Engineer: The target is the CRISPR-associated endoribonuclease Cas2 from Gammaproteobacteria.

Target sequence: MAKPLWLISYDVSCPKRLRSVYRYCAAHGWALQKSVFVFSGQLKEKETICQTLLELIDQENDRLLCLPFIPSENSFHIGKRDEWLIVHSDTRLEDYIL

Starting minibinder: SNLKKPIELLEKILEAMAEGDHKGVLKYKADLIEELRKEKSARDRKWIINVGLTILEYMVSQNDNVDKKIAKELIKESVALIAS

Predicted complex (target, then binder):
């Protein structure tokens, strides 16, 4: 069964913190673009990832967002290359506010 | 800086994309641009625009049913916003 997808993006102002955030995101998901990642996971896994990222950033000077990514039955797929995940449309969505 | 409304609009764009609602994508993108004009932080405007552009470019690259004219309009408008 397909797990929900989550889009995460960050804007980190310190090079040291940026490397830490990037390494964590790259270990748990895949990049769509610089500082924009997608993760597959249930709500609890998403909460853990977001909490870890909140601990890595400086909440006053950095930015973080996480949005549910709902696959369409009209075949919106993350990934068209060999390394991308095929996404199914049955994933439930929850609101996310940082 | 209050990014709650811009982020809600990004979520609506994602939902419209998931449903194949191309007119909804255009509507929410226009609303997002208007909302971002109110945002005083150039850093936060650029960040949210980058996220929106990433989403729209992905939509175009992955959806064979997307009207190319609509896709070109989305890209042109996004570039104009960044340039301002």

Analyst: Every structure and outcome here is a computed prediction, not a laboratory measurement.

Engineer: The first trial changes the binder's isoleucine 7 to valine and arginine 43 to tyrosine. Ile7 grazes target Leu65 and Leu67. Arg43 forms a salt bridge with target Asp11 and hydrogen bonds to the Asp11 and Asn61 backbones.

Analyst: Predicted binding is much weaker, with no reliable placement. Tyrosine cannot supply that positive charge, which may explain it.

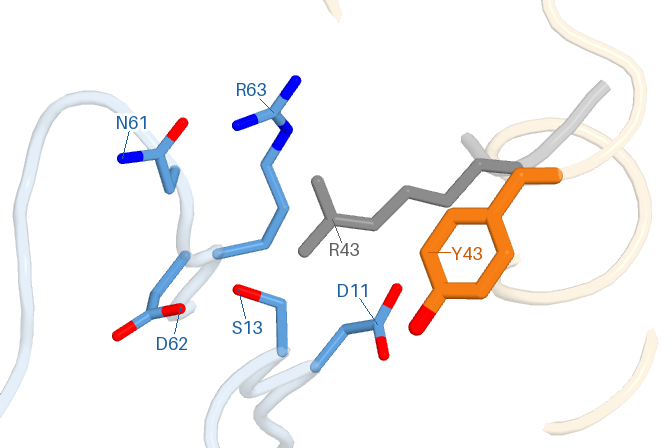
Arginine 43 to tyrosine, overlaid near target Asp11 and Asn61, with the old side chain gray, the new orange and target residues blue. Throughout, dashed lines are the polar contacts of just the one model drawn; a bond that most other predictions lack is treated as absent in the text.

Engineer: What about alanine 18 to glycine and tryptophan 47 to valine? Ala18 touches target Ile70. Trp47 hydrogen bonds to target Ser9 and lies across Ser9 to Asp11 and Arg63 to Leu65.

Analyst: Expect a far weaker binder, its position uncertain. Valine probably leaves that broad patch uncovered, and glycine may loosen helix 1.

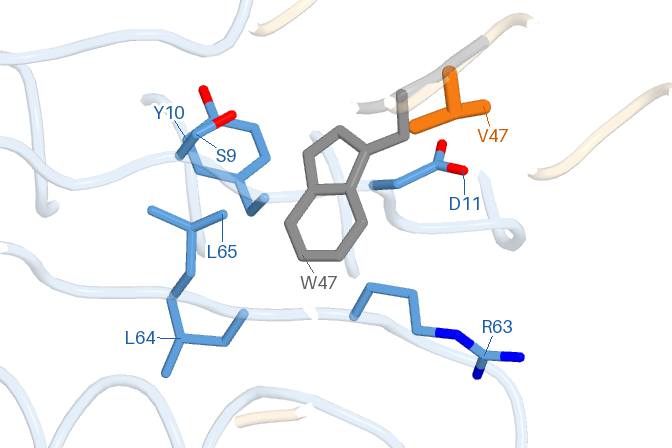
Tryptophan 47 to valine, overlaid near target Ser9 and Leu65.

Engineer: Next come threonine 54 to serine and glutamine 62 to leucine, both in helix 3. Thr54 meets target Leu32, Gln33 and Val36; Gln62 brushes Ser75 and His77.

Analyst: Predicted binding is weaker, and the binder shifts. Ser54 hydrogen bonds to target Gln33 but loses Leu32, perhaps for lack of threonine's methyl. Leu62 only skims target Trp84.

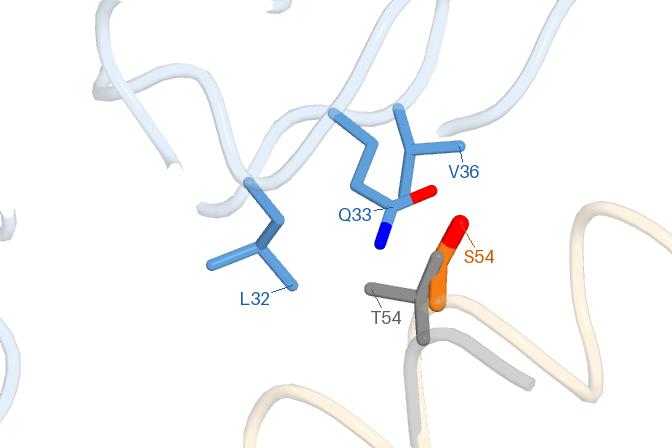
Threonine 54 to serine beside target Leu32, Gln33 and Val36.

Engineer: And arginine 43 to lysine with tyrosine 58 to arginine? Arg43 holds target Asp11, while Tyr58 rests against target Phe69 and bonds to the His77 backbone.

Analyst: Predicted binding is far weaker, and no convincing complex emerges. Lysine keeps the charge but offers fewer hydrogen bonds, and position 58 loses its ring. Either could matter.

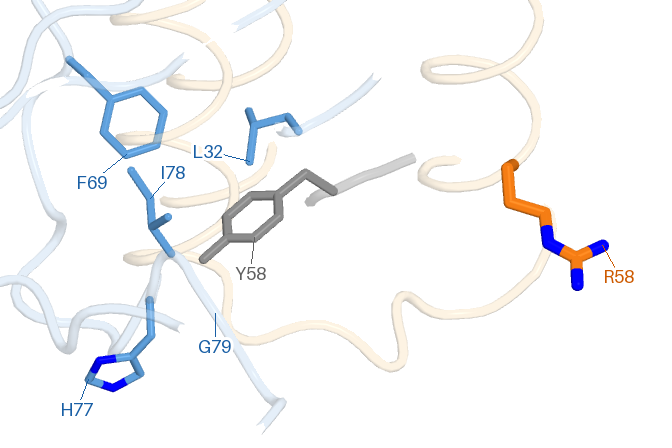
Tyrosine 58 to arginine, overlaid near target Phe69 and His77.

Engineer: Take glutamate 57 to glutamine and valine 79 to glutamine. Glu57 just reaches target Gln33; Val79, in helix 4, has no stable target contact.

Analyst: This is expected to be a stronger binder and becomes the current lead, with both edits. Neither glutamine holds the target, but the binder shifts and its Met17 meets target Phe69, so the benefit may be indirect.

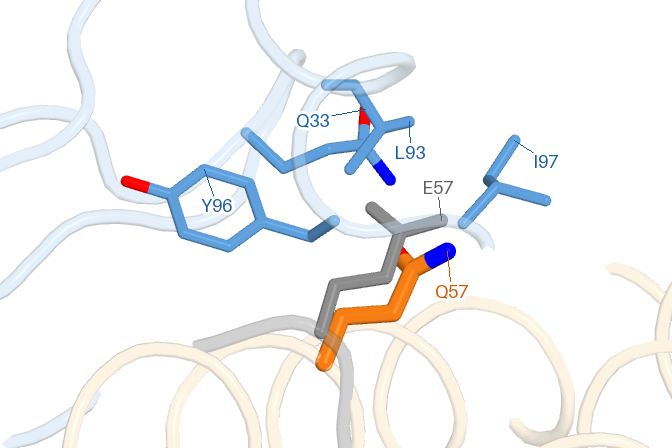
Glutamate 57 to glutamine near target Gln33.

Engineer: How do alanine 18 to methionine and threonine 54 to serine fare? Ala18 touches target Ile70, and Thr54 now adds a hydrogen bond to its contact with target Gln33.

Analyst: Predicted binding is weaker, although Met18 reaches target Phe69 to Pro71 and its backbone bonds to Ser72 and Ser75. Ser54 again loses target Leu32, a plausible cost, and binder Gln57 replaces Asn50 in bonding to Gln33.

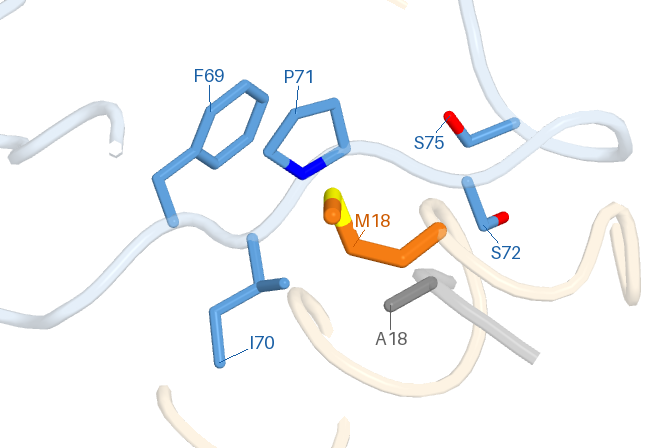
Alanine 18 to methionine beside target Phe69, Ile70 and Ser75.

Engineer: Consider leucine 14 to phenylalanine and serine 61 to alanine. Leu14 sits against target Leu67 and Phe69; Ser61 has no regular partner.

Analyst: The result is expected to be a much weaker binder. Phe14 trades target Leu67 for Ile70, and binder Leu10 and Met17 lose their contacts. The ring may displace helix 1. Ala61 stays unengaged.

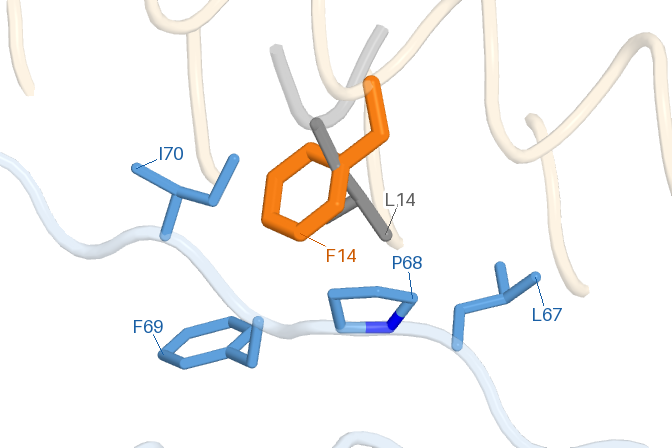
Leucine 14 to phenylalanine near target Leu67, Phe69 and Ile70.

Engineer: Then alanine 18 to leucine and glutamine 62 to methionine? Ala18 contacts target Ile70, and Gln62 now contacts target Phe76.

Analyst: Predicted binding is considerably weaker. Met62 keeps target Phe76, but Leu18 only grazes Ile70 and Ser72. The binder moves and its Met17 leaves target Phe69, possibly the real cost.

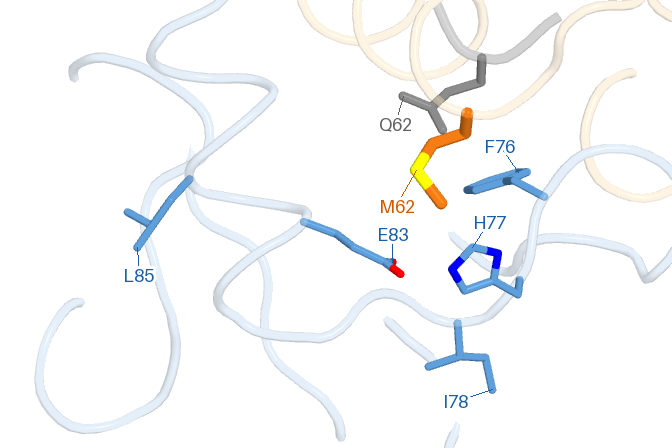
Glutamine 62 to methionine beside target Phe76.

Engineer: What of glutamate 11 to phenylalanine and glutamine 79 to valine? Glu11 leans on target Leu67; Gln79 has no steady partner.

Analyst: A far weaker binder is expected. Phe11 gathers target Leu67, Phe69, Phe76 and Ile78, but binder Leu10 and Leu14 lose their grip, suggesting the ring competes with existing packing. Val79 remains out of contact.

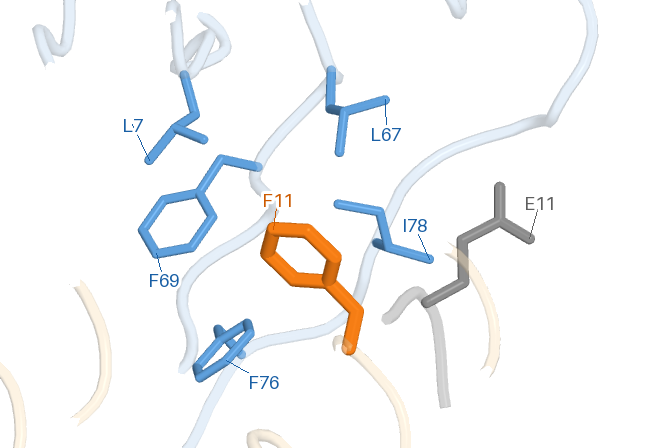
Glutamate 11 to phenylalanine, overlaid near target Leu67, Phe69 and Phe76.

Engineer: Now glutamine 62 to glutamate and asparagine 63 to valine. Gln62 touches target Phe76, while the loop residue Asn63 makes no lasting contact.

Analyst: Predicted binding is much weaker. Glu62 moves to target His77, Val63 finds no partner, and binder Leu10 and Met17 disengage. Valine may suit the loop poorly, though that is conjecture.

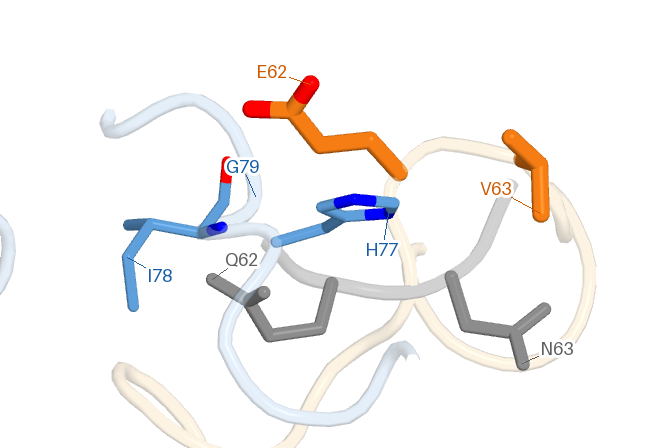
Glutamine 62 to glutamate and asparagine 63 to valine near target His77.

Engineer: How about serine 61 to alanine and aspartate 64 to glutamate? Neither old residue consistently touches the target.

Analyst: Expect a much weaker binder. Ala61 meets target Val87 and Glu64 forms a salt bridge with target Arg92, but binder Glu11 and Met17 lose contact in the shift. The gains apparently fail to compensate.

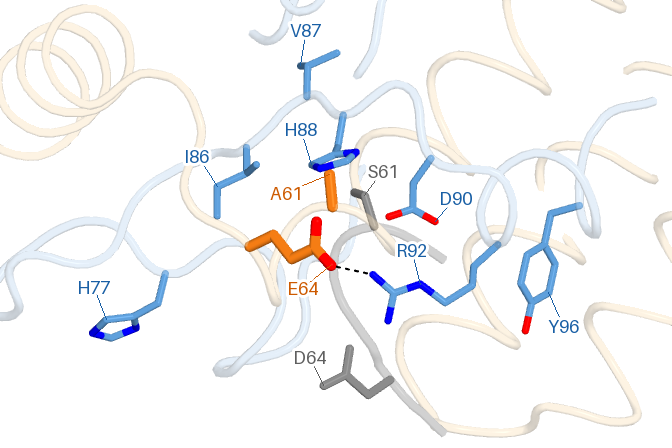
Serine 61 to alanine and aspartate 64 to glutamate near target Val87 and Arg92.

Engineer: Another trial pairs threonine 54 to tryptophan with lysine 72 to leucine. Thr54 fits against target Leu32, Gln33 and Val36; Lys72 has no stable contact.

Analyst: Predicted binding is far weaker. Trp54 reaches target Leu7 but loses Val36 and the Gln33 bond, and binder Ile55 loses Leu7. Tryptophan probably crowds its neighbor. Leu72 stays clear.

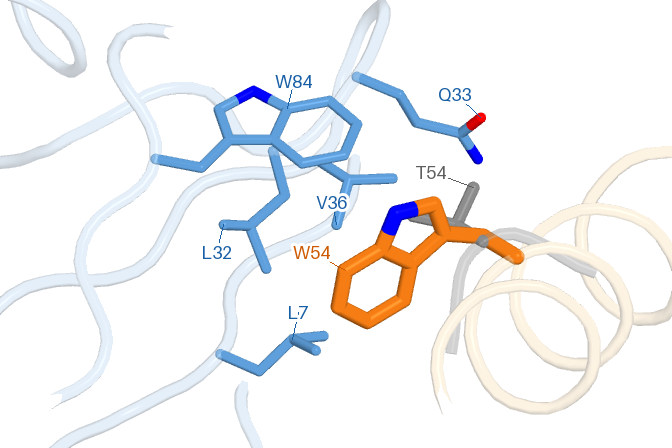
Threonine 54 to tryptophan among target Leu7, Leu32 and Gln33.

Engineer: And aspartate 44 to glutamate with tryptophan 47 to tyrosine? Asp44 forms a salt bridge with target Arg63, part of the patch Trp47 covers.

Analyst: Predicted binding is drastically weaker, without a dependable docking position. Both edits are conservative, so exact reach and ring shape may matter here.

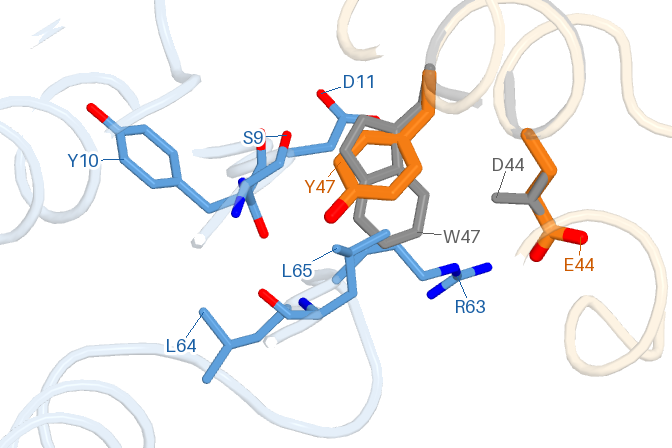
Tryptophan 47 to tyrosine and aspartate 44 to glutamate, overlaid near target Ser9 and Arg63.

Engineer: What about leucine 14 to methionine and alanine 18 to leucine? Leu14 touches target Leu67 and Phe69, and Ala18 touches Ile70.

Analyst: This is expected to be a much weaker binder. Both keep their partners, but the binder shifts and its Met17 loses target Phe69. The contacts explain little beyond that.

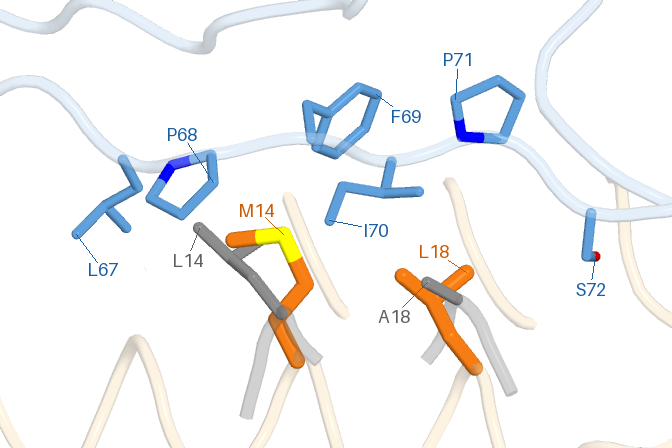
Leucine 14 to methionine and alanine 18 to leucine beside target Leu67, Phe69 and Ile70.

Engineer: Take arginine 43 to glutamine and lysine 72 to leucine. Arg43 grips target Asp11 and Asn61; Lys72 is unengaged.

Analyst: Predicted binding is far weaker, and the placement is unresolved. Neutral glutamine cannot form the salt bridge, the likelier culprit.

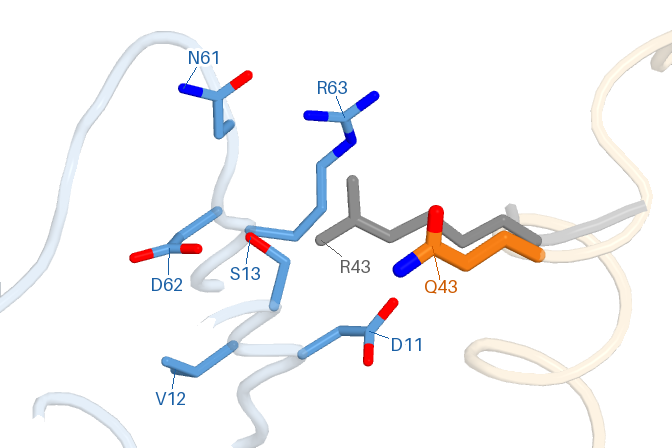
Arginine 43 to glutamine, overlaid near target Asp11 and Asn61.

Engineer: Next are aspartate 64 to tyrosine and glutamate 73 to lysine. Neither old residue keeps a target contact.

Analyst: Predicted binding is stronger, and both edits join the current lead. Tyr64 lies against target Ser72 and hydrogen bonds to its backbone, while binder Tyr58 gains Pro71. Engaging this loop may outweigh binder Asn50 and Thr54 losing their bonds to target Gln33. Lys73 makes no steady contact but could help indirectly.

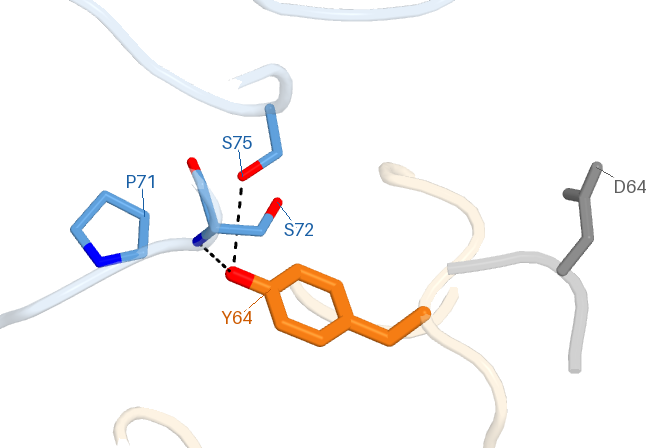
Aspartate 64 to tyrosine, overlaid near target Pro71 and Ser72.

Engineer: How do alanine 18 to serine and arginine 43 to alanine compare? Ala18 meets target Ile70, and Arg43 pairs with target Asp11.

Analyst: A much weaker binder is expected. Ser18 keeps target Ile70, but Ala43 holds nothing and binder Tyr58 slips off Pro71. Losing arginine's bonds probably dominates.

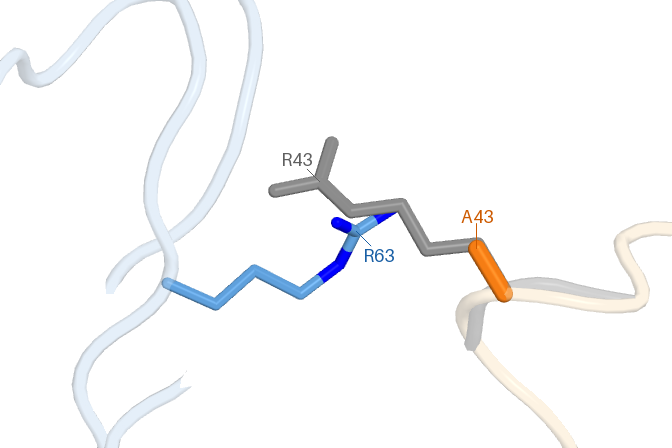
Arginine 43 to alanine, overlaid near target Arg63.

Engineer: And aspartate 44 to tyrosine with serine 61 to aspartate? Asp44 pairs with target Arg63, and Ser61 now brushes target Arg92.

Analyst: Predicted binding is far weaker, and the binder moves. Tyr44 touches and hydrogen bonds to target Arg63, apparently a poor substitute for the salt bridge. Asp61 finds no partner.

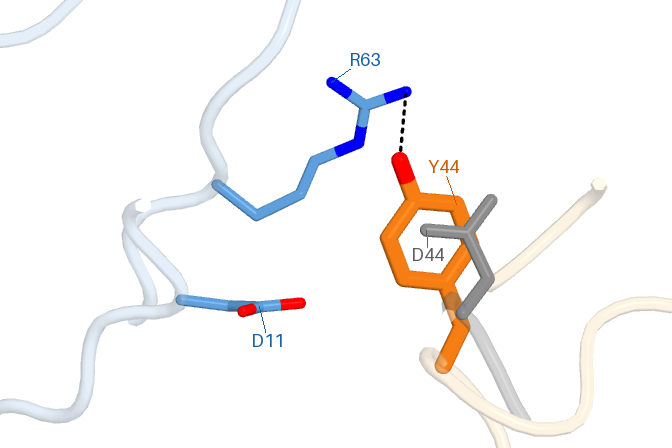
Aspartate 44 to tyrosine near target Asp11 and Arg63.

Engineer: Which design is best overall?

Analyst: The one carrying Gln57, Tyr64, Lys73 and Gln79. Its modelled interface is confident, and predicted binding is much stronger than at the start.

Final sequence: SNLKKPIELLEKILEAMAEGDHKGVLKYKADLIEELRKEKSARDRKWIINVGLTILQYMVSQNYNVDKKIAKKLIKESQALIAS

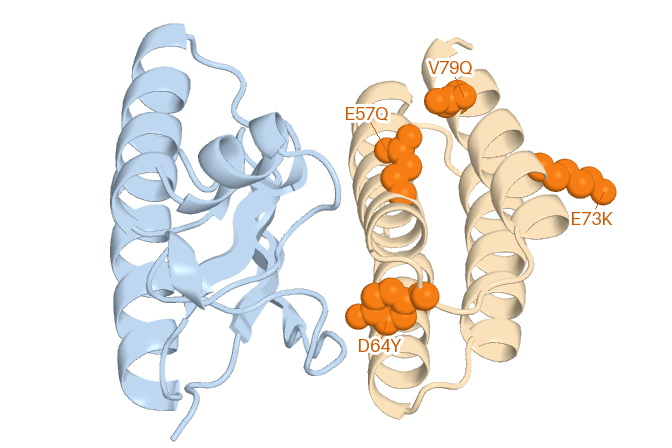
The final complex, with the target pale blue, the binder pale orange and side chains differing from the start as orange spheres.

Engineer: What does this target want from a binder?

Analyst: Edits came in pairs, so individual roles are inferred. On binder helix 3, the predictions favor Arg43 and Asp44 opposite target Asp11 and Arg63, with the broad ring of Trp47 covering the strands alongside. They favor compact Thr54 against target Leu32, Gln33 and Val36, leaving Ile55 room at Leu7.

On helix 1, they favor aliphatic Leu10, Leu14 and Met17 over target Leu67 and Phe69, and small Ala18 at Ile70. Aromatic, hydrogen-bonding Tyr58 and Tyr64 suit the target loop from Phe69 to Ser75.

They disfavor even conservative replacements at binder positions 43, 44 and 47, bulky rings at 11, 14 and 54, and new contacts gained at the expense of helix 1 packing.